How does a small helical protein hold a surface that mixes oily and charged groups? Exposed aromatic rings and leucines offer something to bury, but any polar group covered along the way needs a partner to replace the water it loses. Our target, SH2 domain-containing protein 2A from passerine birds, poses this problem.

The target sequence is: MDDERPLFSTFKPLGFWPAPASPSLPEDEERVALRARTRLWFEQTQAQRLGPEGELPSWFHGFISRREAEELLQDQPLGCFLVRFSESTVGFVLSYRGRDRCRHFVLDQQPDGRYVILGERSAHAELAQLLQHHSTAPVSPYQEFLTMPLPCTRVVLSPELELDDPVYSSSTRRDLQAENVYEQLPGDCS

The starting binder, a 65-residue minibinder with two helices, is: QEEGEDVAEPYTDEMFEFMIDRIAERNLEGMPELSPKQRKQYKKEFKKFMRKNRKEFLREYDRNQ

Co-folded model of the target and the binder:
């Protein structure tokens, strides 16, 4: 019934970002393409504005998975948080330890360049300002507060390192390609 | 929301509407070829779809971020 639907009458439920039904890449290629687009977007529009003098803040973890974020946060105090790249769209995700479990929210960047938690109206010129704001204003919809950043011990900016060979020769090759620009390894987070 | 029935879904109607509007706009950024009329039609149809599927979408959003 859905195979011949018009462009705008149905939407495929791919990930959580519904889109018009259309031919698309296989899921593995979509993930690789998304990570490449995210890295380009980050380098071109975000890296210089995340922290003072273009330095990456300690709460920024890059390409870590939702599961890795939960593992890092599960034993932390309520409201402990980090920012990572989304696995489903080009953008950032705020992950924090909530009352019942970790919560994960897409951080939307509005057309004027300001950041919000997707669905909220409180917009901030800088991501750090958004995070500081939510130390005293609850994160809707769960009415929870951010309390402290989780310092990053190793920012991941090369998406190929996350899945297969986190420590070895892949890291070495990624460093050569990811390059001198980012200081990926080790010890950026303290 | 302080006194209403904050039952199983924590998102208010206002938050949900703002969320789906922003998602629609981001999707449209990926379709630069659409005319202004087609963009209005896309947003109308997309929001209709999202309202019909609100609970499923919010559960998937919570699970997939």
């Amino acid at each position: 019934m859905d195979d011949e639907r018009p462009l705008f009458s149905t939407f495929k439920p791919l990930g959580f970002w519904p889109a018009p039904a259309s031919p698309s890449l296989p899921e593995d290629e979509e993930r690789v393409a998304l990570r490449a687009r995210t890295r380009l977007w980050f380098e071109q529009t975000q890296a210089q504005r995340l922290g003072p003098e273009g330095e990456l803040p300690s709460w920024f973890h890059g390409f870590i998975s939702r599961r890795e974020a939960e593992e890092l946060l599960q034993d932390q105090p309520l409201g402990c948080f980090l920012v990572r790249f989304s696995e489903s769209t080009v953008g950032f995700v705020l992950s924090y330890r909530g009352r019942d479990r970790c919560r994960h929210f897409v951080l939307d960047q509005q057309p004027d360049g300001r950041y919000v938690i997707l669905g909220e109206r409180s917009a901030h010129a800088e991501l750090a300002q958004l995070l500081q704001h939510h130390s005293t204003a609850p994160v809707s919809p769960y009415q929870e507060f951010l309390t402290m950043p989780l310092p990053c011990t190793r920012v991941v900016l090369s998406p190929e390192l996350e899945l297969d060979d986190p420590v070895y020769s892949s890291s070495t090759r990624r460093d050569l390609q990811a390059e001198n620009v980012y200081e990926q390894l080790p010890g950026d987070c303290s | 929301q302080e006194e209403g029935e904050d039952v199983a879904e924590p998102y208010t109607d206002e938050m949900f509407e703002f969320m789906i509007d922003r998602i629609a706009e981001r999707n449209l950024e990926g379709m630069p070829e659409l005319s202004p009329k087609q963009r209005k039609q896309y947003k109308k149809e997309f929001k209709k779809f999202m309202r019909k599927n609100r609970k499923e979408f919010l559960r998937e959003y919570d699970r997939n971020q």

All structures and outcomes here are computed, so every verdict on binding is a prediction, not a measurement. Each round alters the baseline, the best design so far.

What does F46Y/D62S/Q65K do? The binder's Phe46 rests on target Phe11 and Pro18, its Asp62 bonds to Arg66 and Arg101, and its Gln65 hydrogen-bonds to Arg84 and Ser88. The modelled interface deteriorates sharply, leaving no reliable pose. Removing an acid and adding a lysine near target arginines may be unfavorable, but no single swap can be blamed.

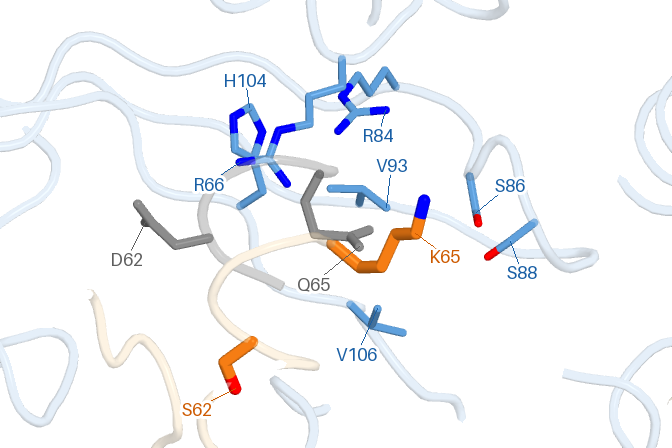
Q65K and D62S near target Arg66, Arg84 and Ser88, with old side chains gray, new ones orange and target residues blue. Here and below, any dashes link polar atoms that lie close in one sampled model; a bond that most other predictions lack is treated as absent in the text.

How about R22E/F49L/Q65K? Besides changing Gln65 again, this replaces the binder's Arg22, salt-bridged to target Asp108, and Phe49, which lies against target Phe11. The combination is predicted to be severely damaging, and the binder cannot be placed with confidence. Glutamate could repel Asp108, although the other swaps may also contribute.

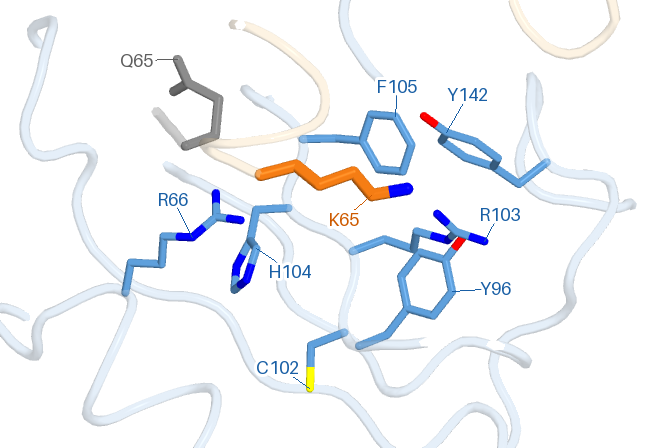
Q65K, laid onto the earlier pose, near target Arg66, His104 and Phe105.

What happens with F46W alone, enlarging the binder ring that meets target Phe11 and Pro18? The modelled interface deteriorates greatly. No trustworthy pose emerges, so we can only infer that the indole fits this space poorly.

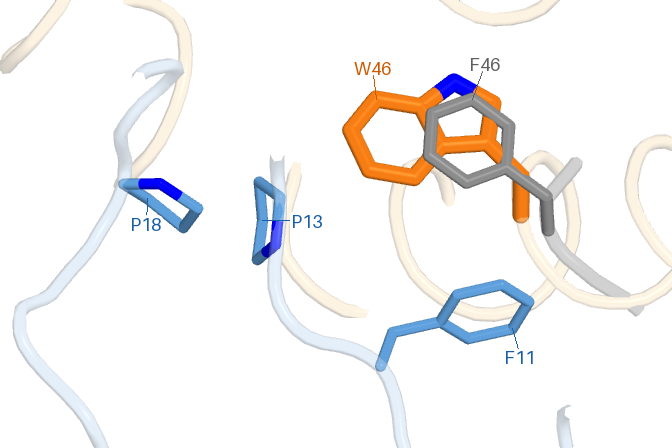
F46W beside target Phe11, Pro13 and Pro18.

Can leucine stand in for the binder's other ring on target Phe11, through F49L? The swap is predicted to be damaging. Leu49 finds no lasting contact, and in the shifted pose binder Tyr42 and Tyr61 lose target Phe8 and Phe16, respectively. Leucine probably lacks the reach and flat face of the ring.

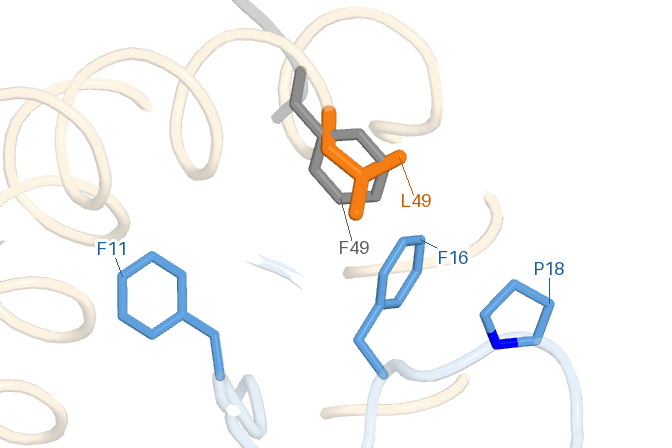
F49L with target Phe11, Phe16 and Pro18.

And F46L, a smaller side chain where the binder touches target Phe11 and Pro18? The modelled interface deteriorates, with no dependable pose. Since both larger and smaller replacements fare worse, shape seems to matter here beyond greasiness.

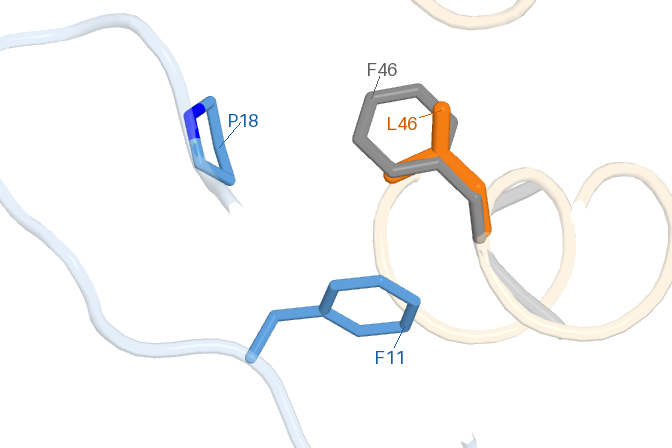
F46L, laid onto the earlier pose, near target Phe11 and Pro18.

What follows from M15Q, where the binder's methionine leans on target Ser140 and Pro141? The modelled interface improves, and this becomes the baseline. Gln15 hydrogen-bonds to Ser140, suggesting that an amide suits this polar spot. Elsewhere, binder Asn27 gains a bond to target Trp17, and binder Phe49 and Asn53 reach target Leu14, which may also help.

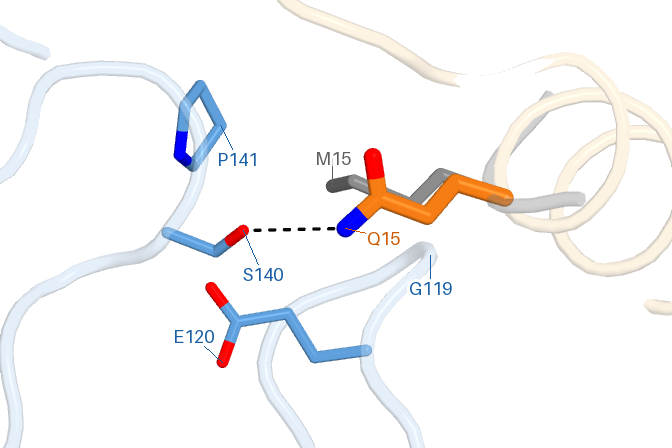
M15Q near target Glu120, Ser140 and Pro141.

What of E60W, replacing a binder glutamate that lies against target Gly15? It is predicted to be advantageous and joins Gln15 in the baseline. The pose shifts, and target Trp17 leaves binder Ile23 and Arg26 to nestle against Trp60, Phe49, Met50 and Phe57. Trading a charge for a broad ring plausibly gives this hydrophobic stretch better cover.

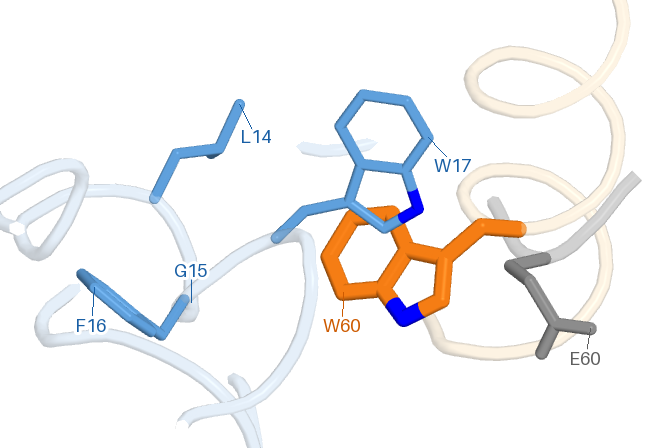
E60W with target Gly15, Phe16 and Trp17.

Where does E56M lead, given that the binder's Glu56 now touches target Trp17? It is predicted to be tolerated, without a gain, so the baseline stays. Met56 only grazes target Phe8. As the pose moves, binder Trp60 gains target Phe11 while Met50 and Phe57 lose Trp17, changes that may cancel.

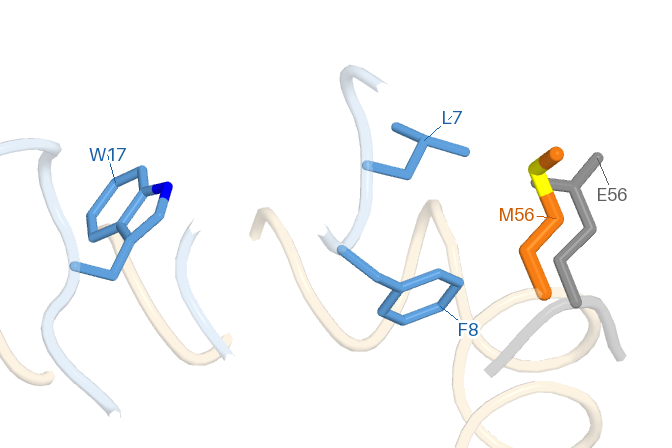
E56M with target Leu7, Phe8 and Trp17.

How does Y11L/E14F/F18M fare? The binder's Tyr11 sits on target Pro141, its Glu14 pairs with Arg121, and its Phe18 covers Gly119 through Arg121. The modelled interface deteriorates drastically and the placement becomes uncertain. Two rings and a salt bridge are removed together, so their separate worth is unknown.

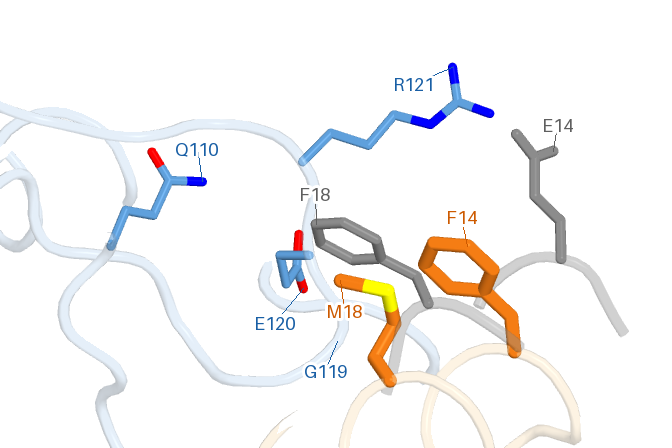
F18M and E14F near target Gly119, Glu120 and Arg121.

What does Y61L bring? The binder's Tyr61 lies against target Phe105, Val106 and Leu118 and hydrogen-bonds to the Val106 backbone. The prediction is that this swap is damaging. Leu61 merely brushes target Trp17 in a shifted pose, although binder Gln65 gains contacts nearby. Leucine supplies neither ring nor hydroxyl, which likely explains the loss.

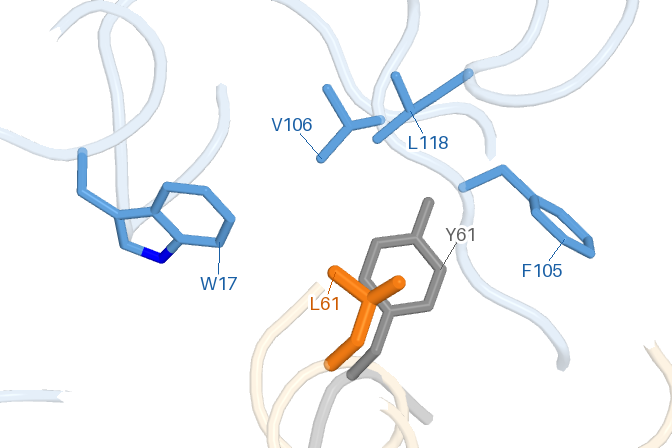
Y61L with target Trp17, Phe105, Val106 and Leu118.

What about L34A, trimming a binder loop residue that only skims target Leu7? The modelled interface holds level, and the swap is not kept. Ala34 has no persistent contact, while binder Arg26 regains a bond to target Thr89. The leucine apparently contributes little.

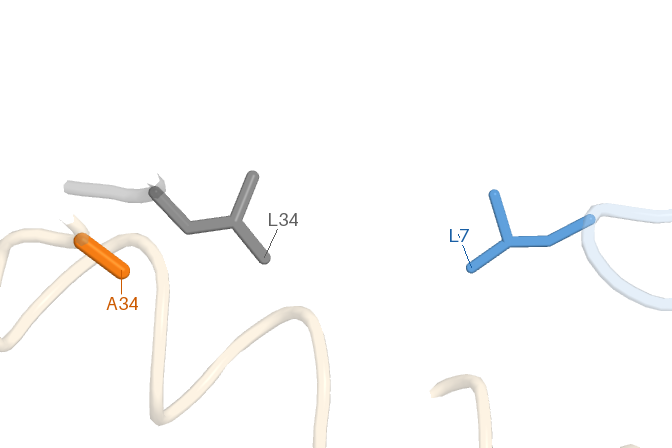
L34A near target Leu7.

How does the target respond to P10W, where the binder's proline meets its Pro141 and Tyr142? The swap is predicted to be tolerated, leaving the baseline as it is. Trp10 touches the same pair, so this edge seems to accept bulk without rewarding it.

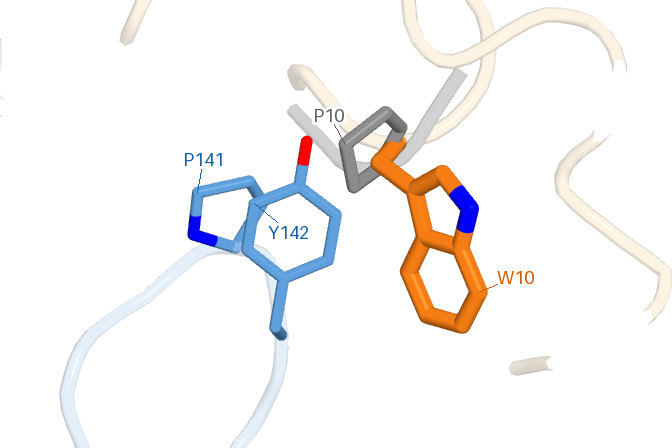
P10W against target Pro141 and Tyr142.

Does D6N matter, at a binder loop position with no regular target partner? The modelled interface is essentially unchanged, and Asp6 stays. Asn6 finds no partner either. The bond from binder Arg26 to target Thr89 appears here as in the previous two rounds, so it probably reflects small variations in the model.

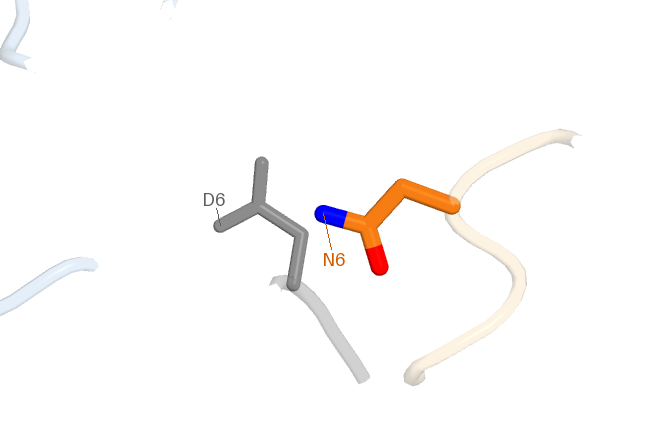
D6N, with the old binder laid onto the new pose and no target residue close enough to draw.

What comes of P10A/W60E/Y61Q? The binder's Pro10 touches target Pro141 and Tyr142, its Trp60 touches Trp17, and its Tyr61 holds the Val106 patch. Together these swaps are predicted to be very damaging, with no credible pose. Losing both aromatics is a likely cause, consistent with the earlier single swaps at 60 and 61.

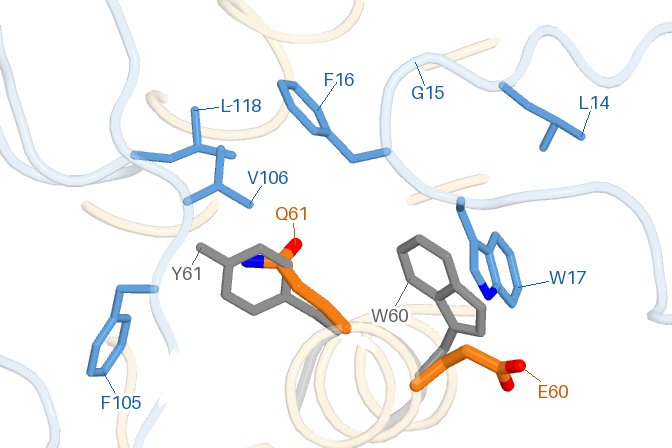
Y61Q and W60E near target Trp17, Phe105, Val106 and Leu118.

Can R22K/R26K/Y61W preserve the chemistry with different shapes? Both binder arginines pair with target Asp108, Arg22 also bonding to the backbone of Gln109 and Arg26 to that of Val90, while Tyr61 engages Val106. The modelled interface deteriorates steeply, and the pose is unresolved. Lysine lacks arginine's branched array of donors and tryptophan lacks tyrosine's hydroxyl; either could be responsible.

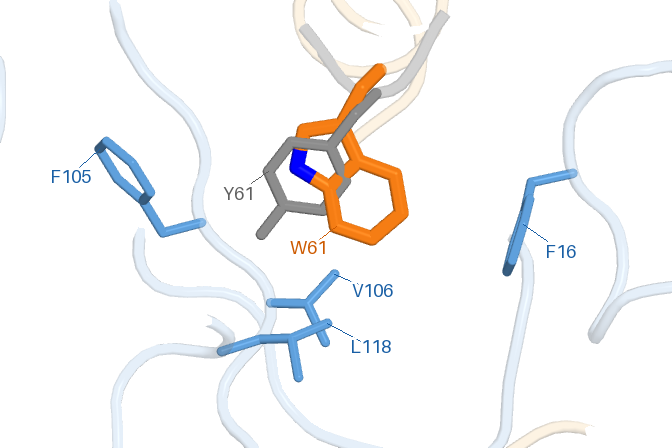
Y61W near target Phe16, Phe105, Val106 and Leu118.

What should we expect from P10L/N27R/K37E? The binder's Pro10 contacts target Pro141 and Tyr142, its Asn27 touches Pro13, and its Lys37 has no stable partner. The modelled interface improves, and all three swaps enter the baseline. Leu10 keeps the proline's partners, Arg27 lies against target Trp17, and Glu37 stays free. The pose shifts, and binder Asp62 gains a bond to target Tyr142. Arginine against an indole is often favorable, but the credit cannot be divided.

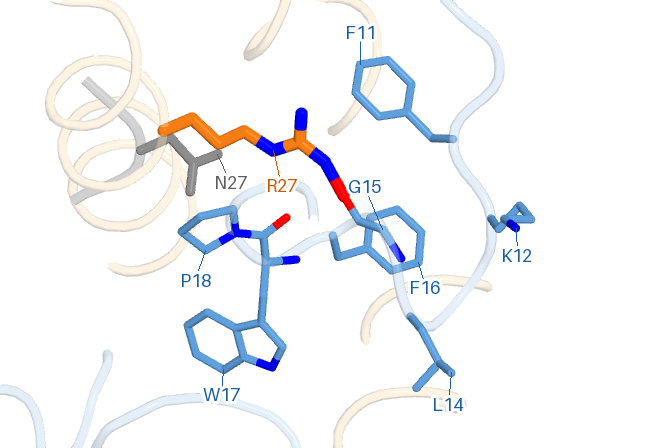
N27R with target Phe16, Trp17 and Pro18.

Would a flexible chain serve in F46M, where the binder's ring rests on target Phe11? This is predicted to be damaging. Met46 meets target Trp17 instead, and the shifted pose costs binder Tyr61 its contacts with Phe105 and Leu118 and its bond to Val106. Phenylalanine's particular shape may help set the position of the whole helix.

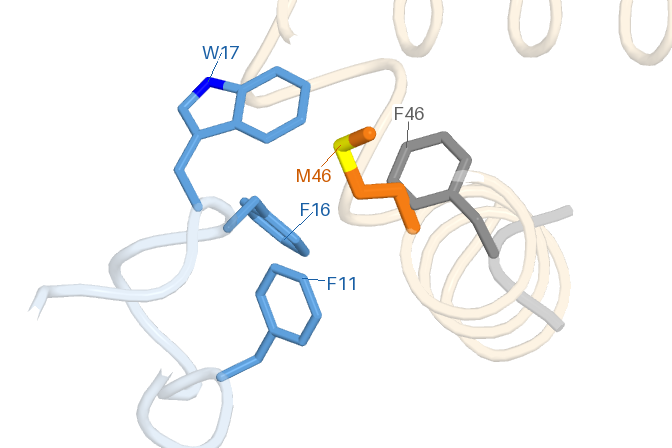
F46M with target Phe11, Phe16 and Trp17.

What does one hydroxyl do? Y61F removes it from the binder tyrosine that touches target Phe105, Val106 and Leu118 and bonds to the Val106 backbone. The modelled interface deteriorates heavily. Phe61 still contacts Val106 and Leu118 and adds Trp17, but loses Phe105 and the hydrogen bond. The hydroxyl probably both satisfies the backbone and positions the ring, though the contacts leave unclear why this loss exceeds that with leucine.

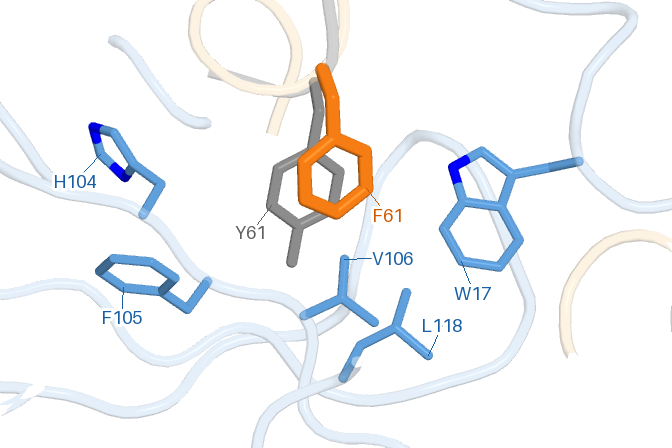
Y61F with target Trp17, Phe105, Val106 and Leu118.

The best design therefore carries P10L/M15Q/N27R/K37E/E60W. It is predicted to be far better than the start, and its interface is modelled with confidence.

Its sequence is: QEEGEDVAELYTDEQFEFMIDRIAERRLEGMPELSPEQRKQYKKEFKKFMRKNRKEFLRWYDRNQ

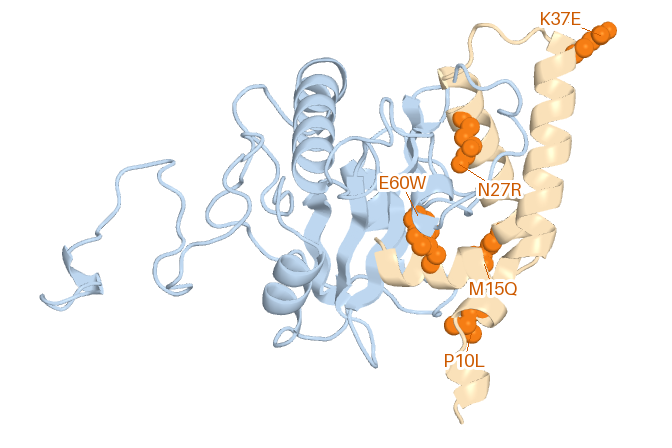
The final complex, with the target pale blue, the binder pale orange and side chains that differ from the start as orange spheres.

So what does this target want? The predictions favor tyrosine at binder position 61, combining a ring against target Phe105, Val106 and Leu118 with a hydrogen bond to the Val106 backbone. They favor phenylalanines at 46 and 49 against target Phe11, glutamine at 15 for Ser140, and tryptophan at 60, which ends up on Phe16.

Other binder residues are supported only by grouped swaps: Glu14 and Phe18 at target Arg121, Arg22 at Asp108, Arg26 at Thr89 and Val90, Arg27 on Trp17, Asp62 at Arg101, and Gln65 at Arg84 and Ser88. Binder positions 6, 10, 34 and 56 appear permissive. The predictions argue against reshaping the rings at 46 and 49, removing the hydroxyl at 61 and, less certainly, placing like charges face to face.